The antibody Fv studied here covers a mixed surface on a DUF3606 domain-containing protein: a helix lined with arginines and acidic residues, the loop that follows it, and a neighbouring patch of isoleucine and valine side chains. All structures and binding effects described here are model predictions, not experimental findings.

Target sequence: MKDPIVRRVPADLSRIEISEQWQITFWMLTLHTTQDRLVRAVREAGPETESVRSWLDANPPARPPRD

Starting design: VH: EVKLVESGGGLVKPGGSLKLSCAASGFTLDDKSMSWVRQTADKRLEWVASIYTDGYIKYSGSVKGRFTISRDIARNILYLQMSSLRSEDTAMYYCARQGDLPPGLDYWGQGTLVTVSA VL: DVVVTQTPLSLPVSLGDQASISCRSSQSLRYSSSGDFLEWYLQKPGQSPKLLIYKASNRFSGVPDRFSGSGSGTDFTLKISRVEAEDLGVYYCFQYYKGRRTFGGGTKLEIK

Here is the predicted structure of the unmutated complex.
């Protein structure tokens, strides 16, 4: 079995940096959200990871994703 | 190319209503968030309202409850329905496109003038 | 509420001069090491505003490299290394920290 590829991990997990595509992908996967919602959450709630997570919980998507 | 053209401005009495339009081309309104920004005669700029790609809306405190931002995706037109207008709402109204990555209001229209006067 | 204050209100220059415009925020606009929740706009005479700088220090596409943004937290500066006639107009800083959105009062760059 092939080992998984080591992926970049942000140095500071308490704040959300989304300047580069690998950062965007990391946070989308970690927070289980889309790019549009991630960008909006950072703009509206600020960059703190807990604030973004709370915002995403308080503002669920209007429709669930399709399978 | 990206282009934004506002229309619908004019002279209106206090307490009146007016609907502004912003015709967009070069992109679709379901792909970018949009904002209204106004400029008073003293050249001050004030953010008015924004609508995100999924329809999430935010208003400045000065217009909340009086203005409604909306859009017609099929026609690619952004709207600002203004009601209960006051003299302090007198301004040049711009629509602007919100960049996501990178951020910033990256394209603005030419503006449409709203004058609220008795 | 977050207030941003620009100085000076008017900045007379000769062409070729360096210009420096200050924006001070009542609260920290800190985003990350890559920038802050601050943008700079230029409105040339008779035109709508145009984006110059995003995240305090990043030039928007097509903006000449004589424009540079610096600062972080509460104190921000826009510098123009050699003013050209096309740079004349009103400069605005804009903050959007935690969804609160405020423009500075503007700085008019004009010929002496």
């Amino acid at each position: 079995m092939k080992d998984p590829i080591v992926r970049r991990v942000p140095a500071d997990l308490s704040r959300i940096e989304i300047s580069e595509q690998w950062q965007i992908t990391f946070w989308m996967l970690t927070l289980h959200t889309t790019q549009d919602r991630l960008v909006r959450a950072v703009r509206e709630a600020g960059p703190e990871t807990e604030s973004v997570r709370s915002w995403l919980d308080a503002n669920p998507p209007a429709r669930p994703p399709r399978d | 190319e990206v282009k934004l053209v506002e229309s619908g401005g004019g002279l209106v009495k206090p307490g009146g209503s007016l609907k502004l339009s912003c015709a967009a081309s070069g992109f679709t309104l379901d792909d970018k968030s949009m904002s209204w920004v106004r400029q008073t005669a003293d050249k001050r700029l004030e953010w008015v309202a924004s609508i995100y790609t999924d329809g999430y809306i935010k208003y400045s405190g000065s217009v909340k409850g009086r203005f409604t931002i909306s859009r017609d995706i099929a026609r690619n037109i952004l709207y600002l329905q203004m009601s209960s207008l006051r003299s302090e709402d007198t301004a040049m109204y711009y629509c602007a496109r919100q960049g996501d990555l990178p951020p910033g209001l990256d394209y603005w229209g030419q503006g449409t003038l709203v004058t609220v006067s008795a | 509420d977050v207030v941003v204050t620009q100085t000076p209100l008017s900045l007379p220059v000769s062409l070729g001069d360096q210009a420096s415009i200050s924006c001070r925020s009542s609260q920290s606009l800190r985003y990350s090491s890559s920038g802050d929740f601050l943008e700079w706009y230029l409105q040339k005479p008779g035109q709508s505003p145009k984006l110059l700088i995003y995240k305090a220090s990043n030039r928007f596409s097509g903006v000449p490299d004589r424009f540079s943004g610096s600062g972080s937290g509460t104190d921000f500066t826009l510098k123009i290394s050699r003013v050209e006639a096309e740079d004349l107009g009103v400069y605005y800083c804009f903050q959007y920290y935690k969804g609160r959105r405020t423009f500075g009062g503007g700085t008019k760059l004009e010929i002496k």

Binder residues are labelled HC (heavy chain) or LC (light chain) and numbered sequentially along each chain; unlabelled residues belong to the target. Each step is compared with the working design, the best so far, and its edits are carried forward only where stated.

After LC R30->L, the binder is predicted to hold the target about as tightly as the starting design does. Both residues hydrogen-bond to R15 through their backbone, which may explain why the side chain makes little difference.

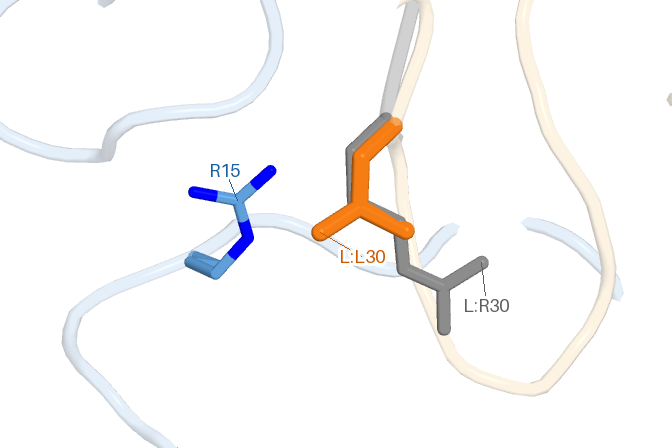
LC R30->L near R15, with the old side chain gray, the new one orange and target residues blue. Here and below, any dashes link polar atoms that lie close in one sampled model; the description keeps to bonds found in a majority of the models.

Introducing HC L101->Y, HC P103->T and LC Y97->F improves predicted binding. HC Y101 keeps the leucine's packing on I18, I24 and V39, gives up Q35, and adds a hydrogen bond to the I18 backbone. LC F97 lies against G46 and P47, whereas the tyrosine only grazed E48. HC T103, like the proline, skims R43. The gain cannot be assigned to one edit, and all three enter the working design.

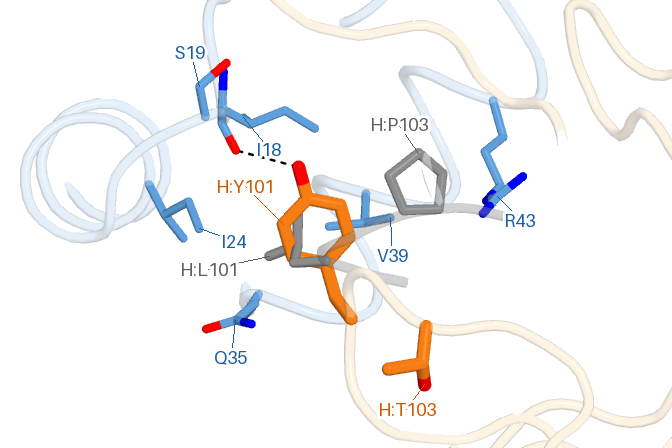
HC L101->Y and HC P103->T with I18, I24, Q35, V39 and R43.

When LC F97->Y is applied, contact with the target should weaken sharply. This reversal leaves no reliable pose in which to compare contacts. The added hydroxyl may be poorly accommodated where the phenyl ring met the nonpolar G46 and P47.

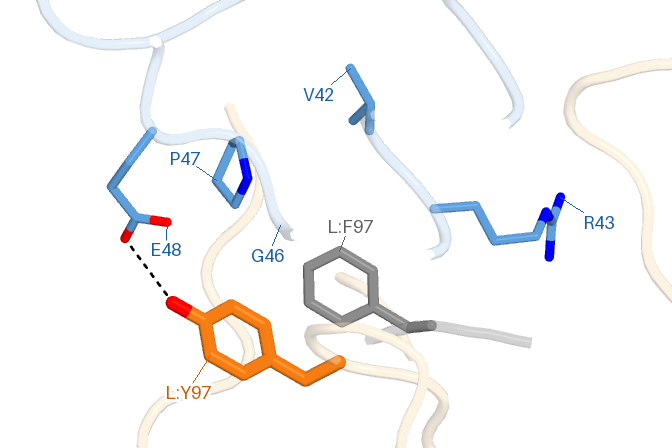
LC F97->Y beside G46, P47 and E48.

Under HC D54->N and HC Y56->E, predicted affinity drops steeply. The aspartate formed salt bridges with R37 and R40, and the tyrosine packed on R40; the variant cannot be placed with confidence. Neutralising the aspartate is a plausible cause, though the edits are not separated.

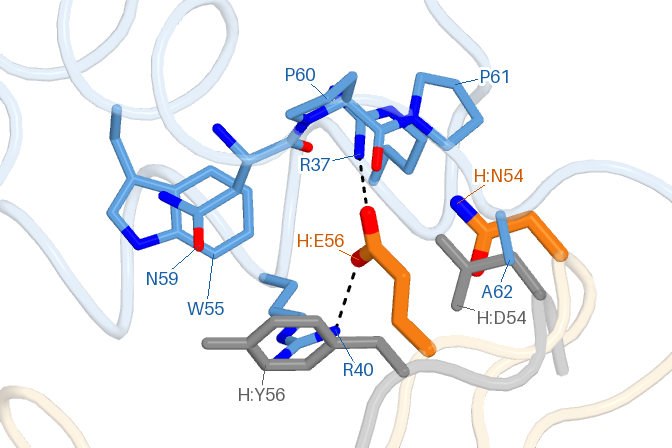
HC D54->N and HC Y56->E near R37, R40 and A62.

After LC K98->R, the binder is expected to grip more tightly than the working design. Arginine preserves the backbone hydrogen bond with R43 and the packing on G46, and adds a salt bridge to E48. That pairing apparently outweighs a new proximity to the positively charged R15. The edit joins the working design.

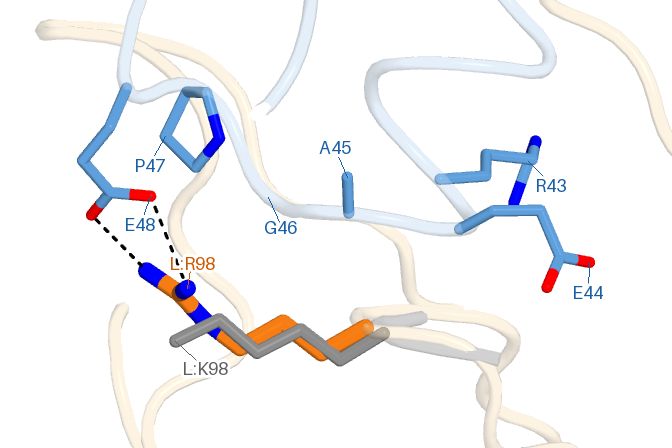
LC K98->R with R43, G46 and E48.

Combining HC Y52->D, LC S33->G and LC F97->L gives a large decline in predicted binding. HC D52 gains a salt bridge to R40 but sits near the acidic D36, while LC G33 retains the backbone bond to E17. LC L97 packs on R43 instead of G46 and P47, and the pose shifts. Either charge repulsion or the missing ring could contribute.

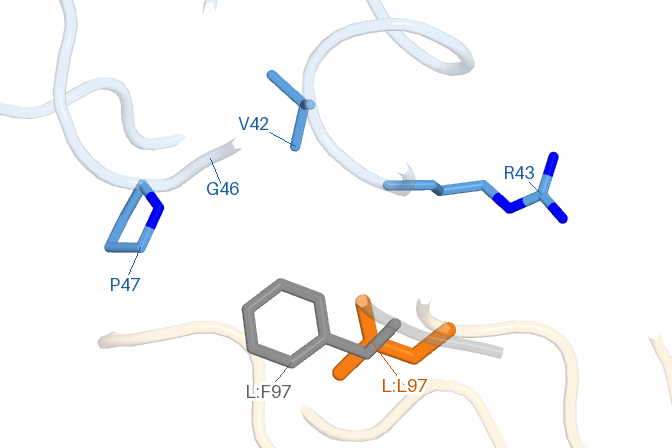
LC F97->L with R43, G46 and P47.

With LC Y96->H, LC F97->Y and LC R98->K applied, the interaction should weaken considerably. LC Y96 packed on and hydrogen-bonded to both R43 and E44; histidine only brushes R43. LC Y97 scarcely reaches P47 and E48, and LC K98 pairs with E48 but lacks the backbone bond to R43. HC Y101 also loses its bond to I18, suggesting that the disturbance spreads beyond the edited loop.

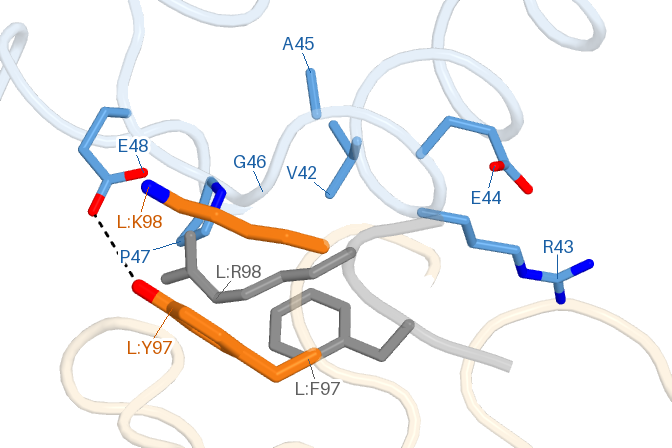
LC R98->K and LC F97->Y along the target from V42 to E48.

Under HC D54->S, HC T103->S and LC Y31->D, computed affinity falls a long way. The edits remove the carboxylate paired with R40, trim a marginal neighbour of R43, and replace a ring on I18 with a charge. No dependable pose emerges, so their separate effects are unknown.

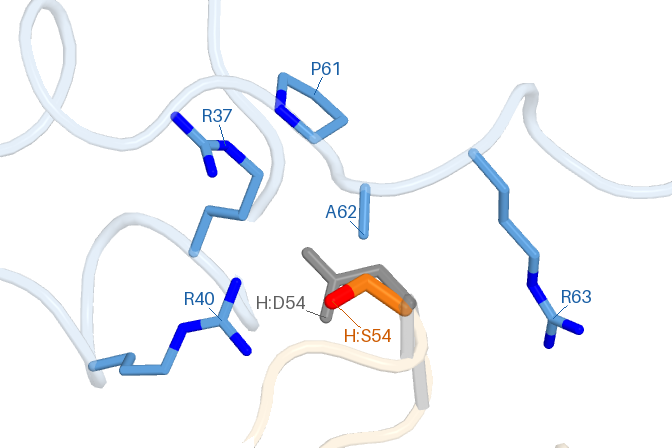
HC D54->S, overlaid on the earlier design's pose, near R37 and R40.

After LC S32->E, the modelled hold on the target is looser than the working design's. Serine packed on E17 and hydrogen-bonded to S19, whereas glutamate finds no stable partner. A longer, negative side chain is probably ill suited to a position beside E17.

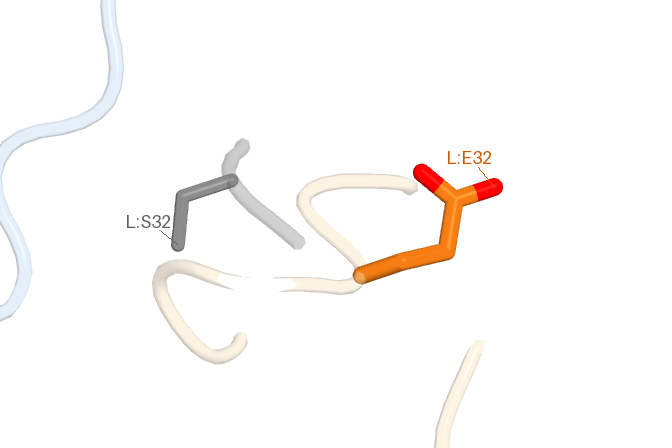
LC S32->E, with the old binder overlaid on the new pose and no target residue close enough to draw.

Introducing HC P102->E and LC F97->V produces a marked decline in predicted binding. The proline had no lasting contact, and the glutamate brings a charge against the nonpolar V39. LC V97 leaves G46 and P47 and only grazes R43, so hydrophobicity without the ring's reach may be insufficient.

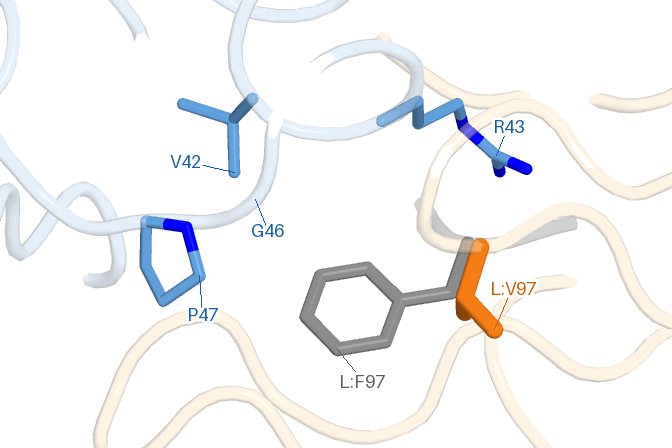
LC F97->V with R43, G46 and P47.

When HC Y56->G and LC N58->E are applied, contact with the target should strengthen. HC Y56 packed on R40 and hydrogen-bonded to N59, while glycine makes only glancing contact with R40 and A62. LC position 58 has no consistent contact before or after. These contacts do not explain the gain, although removing the ring may give the target's C-terminal loop room. Both edits pass into the working design, in which that loop's R63 and R66 meet HC D30, with HC D31 also reaching R66.

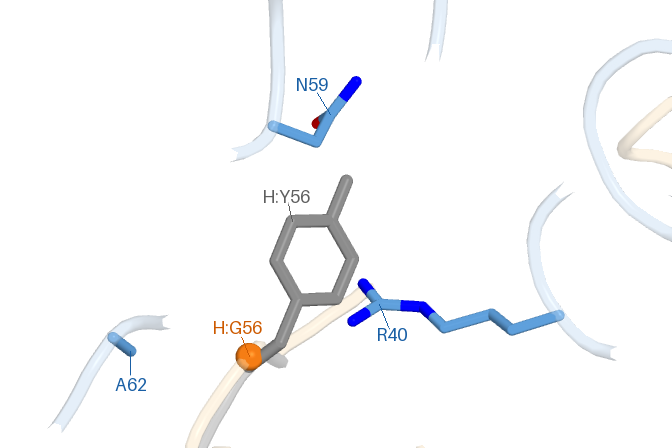
HC Y56->G with R40, N59 and A62.

Under HC D31->I, LC F37->L and LC Y96->L, expected affinity goes down sharply. Isoleucine forfeits the salt bridge to R66, and HC D30 loses its own. LC L37 keeps little of the phenylalanine's packing on R43. LC L96 still packs there but lacks the tyrosine's hydrogen bonds to R43 and E44. Any of these losses could matter.

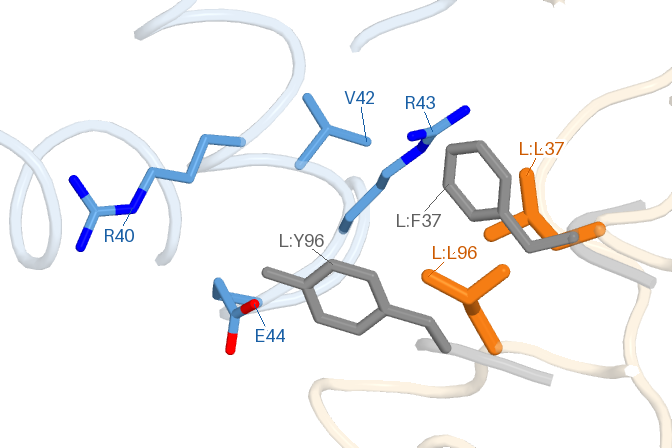
LC Y96->L and LC F37->L near R43 and E44.

After HC Y52->N, the binder is predicted to hold on about as firmly as the working design, which stays unchanged. Asparagine still packs on R40 but drops the hydrogen bond to E44. That bond seems dispensable, perhaps because HC K58, LC Y96 and LC R101 also engage E44 in the working design.

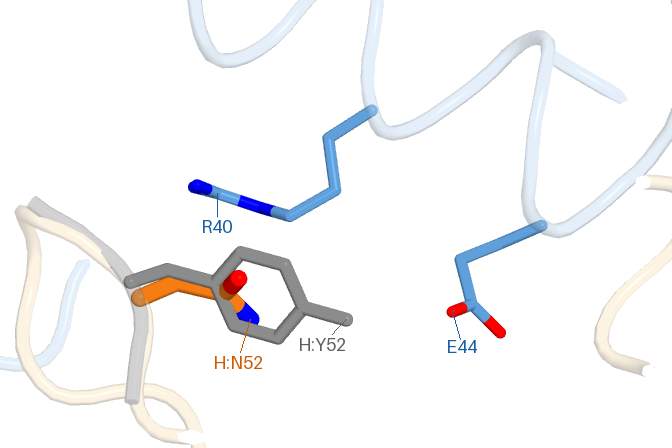
HC Y52->N with R40 and E44.

Pairing LC Y31->H with LC R98->G brings a steep decline in modelled binding. The histidine rests on P47 rather than on I18 and V42. Glycine keeps the backbone bond with R43 but gives up the G46 packing and the E48 salt bridge. The pose shifts, consistent with one or both original side chains helping to orient the binder.

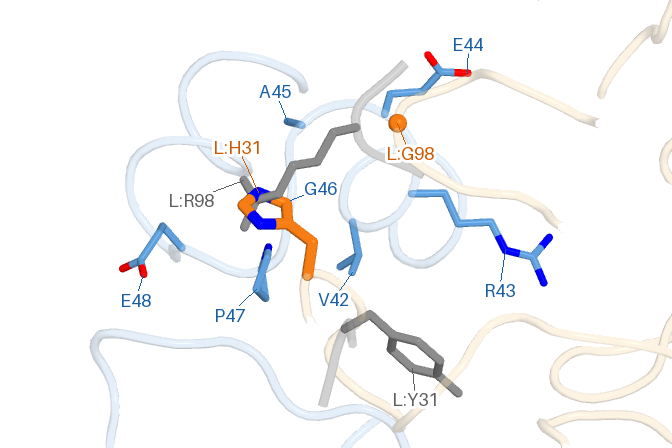
LC R98->G and LC Y31->H near V42, G46, P47 and E48.

When HC D54->H is applied, the interaction should weaken greatly. The aspartate bridges R37 and R40, packs on P61, and makes backbone hydrogen bonds with A62 and R63. Histidine yields no credible pose. As the sole edit, it implies that a bulkier, largely neutral ring cannot stand in for the acid among these arginines.

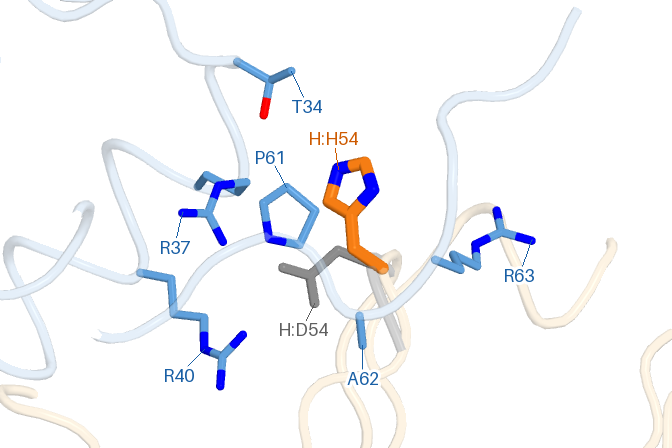
HC D54->H, overlaid on the earlier design's pose, among R37, R40, P61, A62 and R63.

Under HC Y101->P, LC K55->H and LC F97->M, predicted affinity falls substantially. Proline contacts Q35 and V39 but abandons I18 and I24. LC H55 brushes I18 and S19, where the lysine had no persistent contact. LC M97 trades packing on G46 and P47 for a slight touch on R43. Two aromatic contacts are thus lost together, along with the salt bridges to R66.

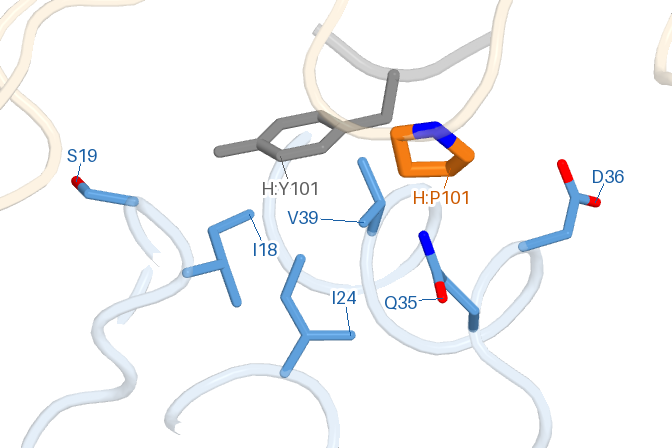
HC Y101->P, one of this step's edits, with I18, I24, Q35 and V39.

After HC Y101->P alone, the binder is expected to hold more loosely than the working design. A backbone bond to Q35 and packing on Q35, D36 and V39 evidently do not replace the tyrosine's reach to I18 and I24, and the R66 salt bridges again disappear. The decline is smaller than in the previous step, suggesting that the LC edits there carried a further cost.

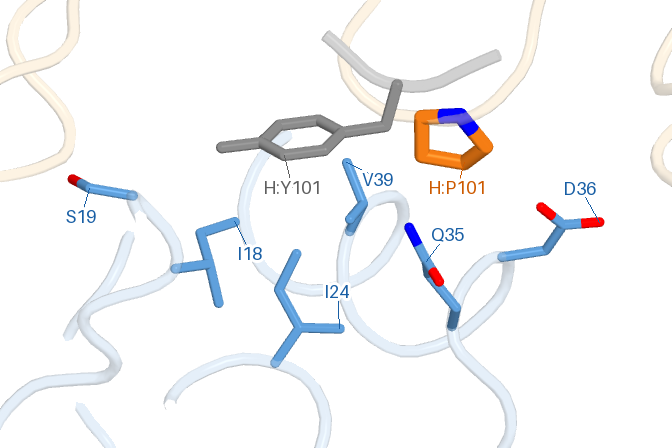
HC Y101->P on its own, with I18, I24, Q35, D36 and V39.

Introducing HC D54->E, HC Y101->H and LC F37->M leads to a large decline in predicted binding. Glutamate keeps the salt bridges to R37 and R40 but loses the contacts with P61, A62 and R63. HC H101 retains only V39, and LC M37 still packs on R43. Charge alone may not be enough at HC position 54, but the accompanying edits prevent a firm conclusion.

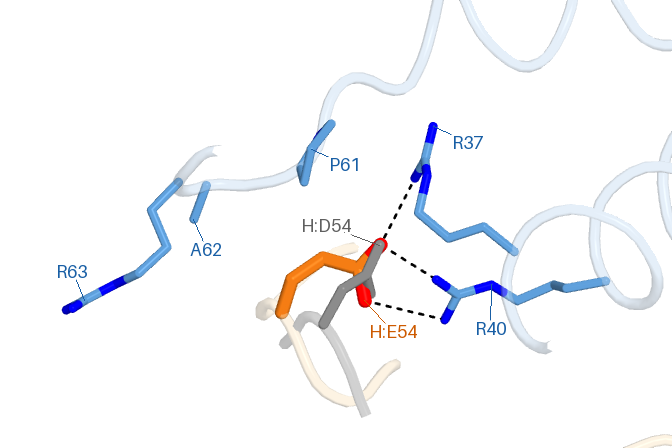
HC D54->E with R37, R40, P61, A62 and R63.

The best design overall carries HC Y56->G, HC L101->Y, HC P103->T, LC N58->E, LC Y97->F and LC K98->R. It is predicted to bind far better than the starting design, with a confidently modelled interface.

Final design: VH: EVKLVESGGGLVKPGGSLKLSCAASGFTLDDKSMSWVRQTADKRLEWVASIYTDGGIKYSGSVKGRFTISRDIARNILYLQMSSLRSEDTAMYYCARQGDYPTGLDYWGQGTLVTVSA VL: DVVVTQTPLSLPVSLGDQASISCRSSQSLRYSSSGDFLEWYLQKPGQSPKLLIYKASERFSGVPDRFSGSGSGTDFTLKISRVEAEDLGVYYCFQYFRGRRTFGGGTKLEIK

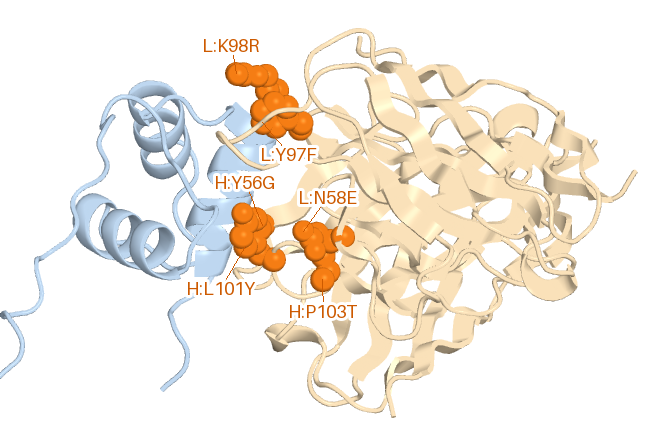
The final complex, with the target pale blue, the binder pale orange and side chains that differ from the start as orange spheres.

For this target, the predictions favor an aspartate at HC 54 against R37 and R40, a tyrosine at HC 101 spanning I18, I24 and V39, a phenylalanine at LC 97 on G46 and P47, and an arginine at LC 98 paired with E48. Each is supported by a single-edit comparison, as is serine over glutamate at LC 32. Combined edits give less direct support to the aromatic residues LC Y31, LC F37 and LC Y96 around I18, V42, R43 and E44, to acidic HC residues facing R66, and to glycine at HC 56. LC 30 and HC 52 tolerate some change. The predictions argue against replacing HC D54, adding a hydroxyl to LC F97, shortening the aromatic side chains that reach the nonpolar patches, or placing negative charge beside E17 and, less certainly, D36.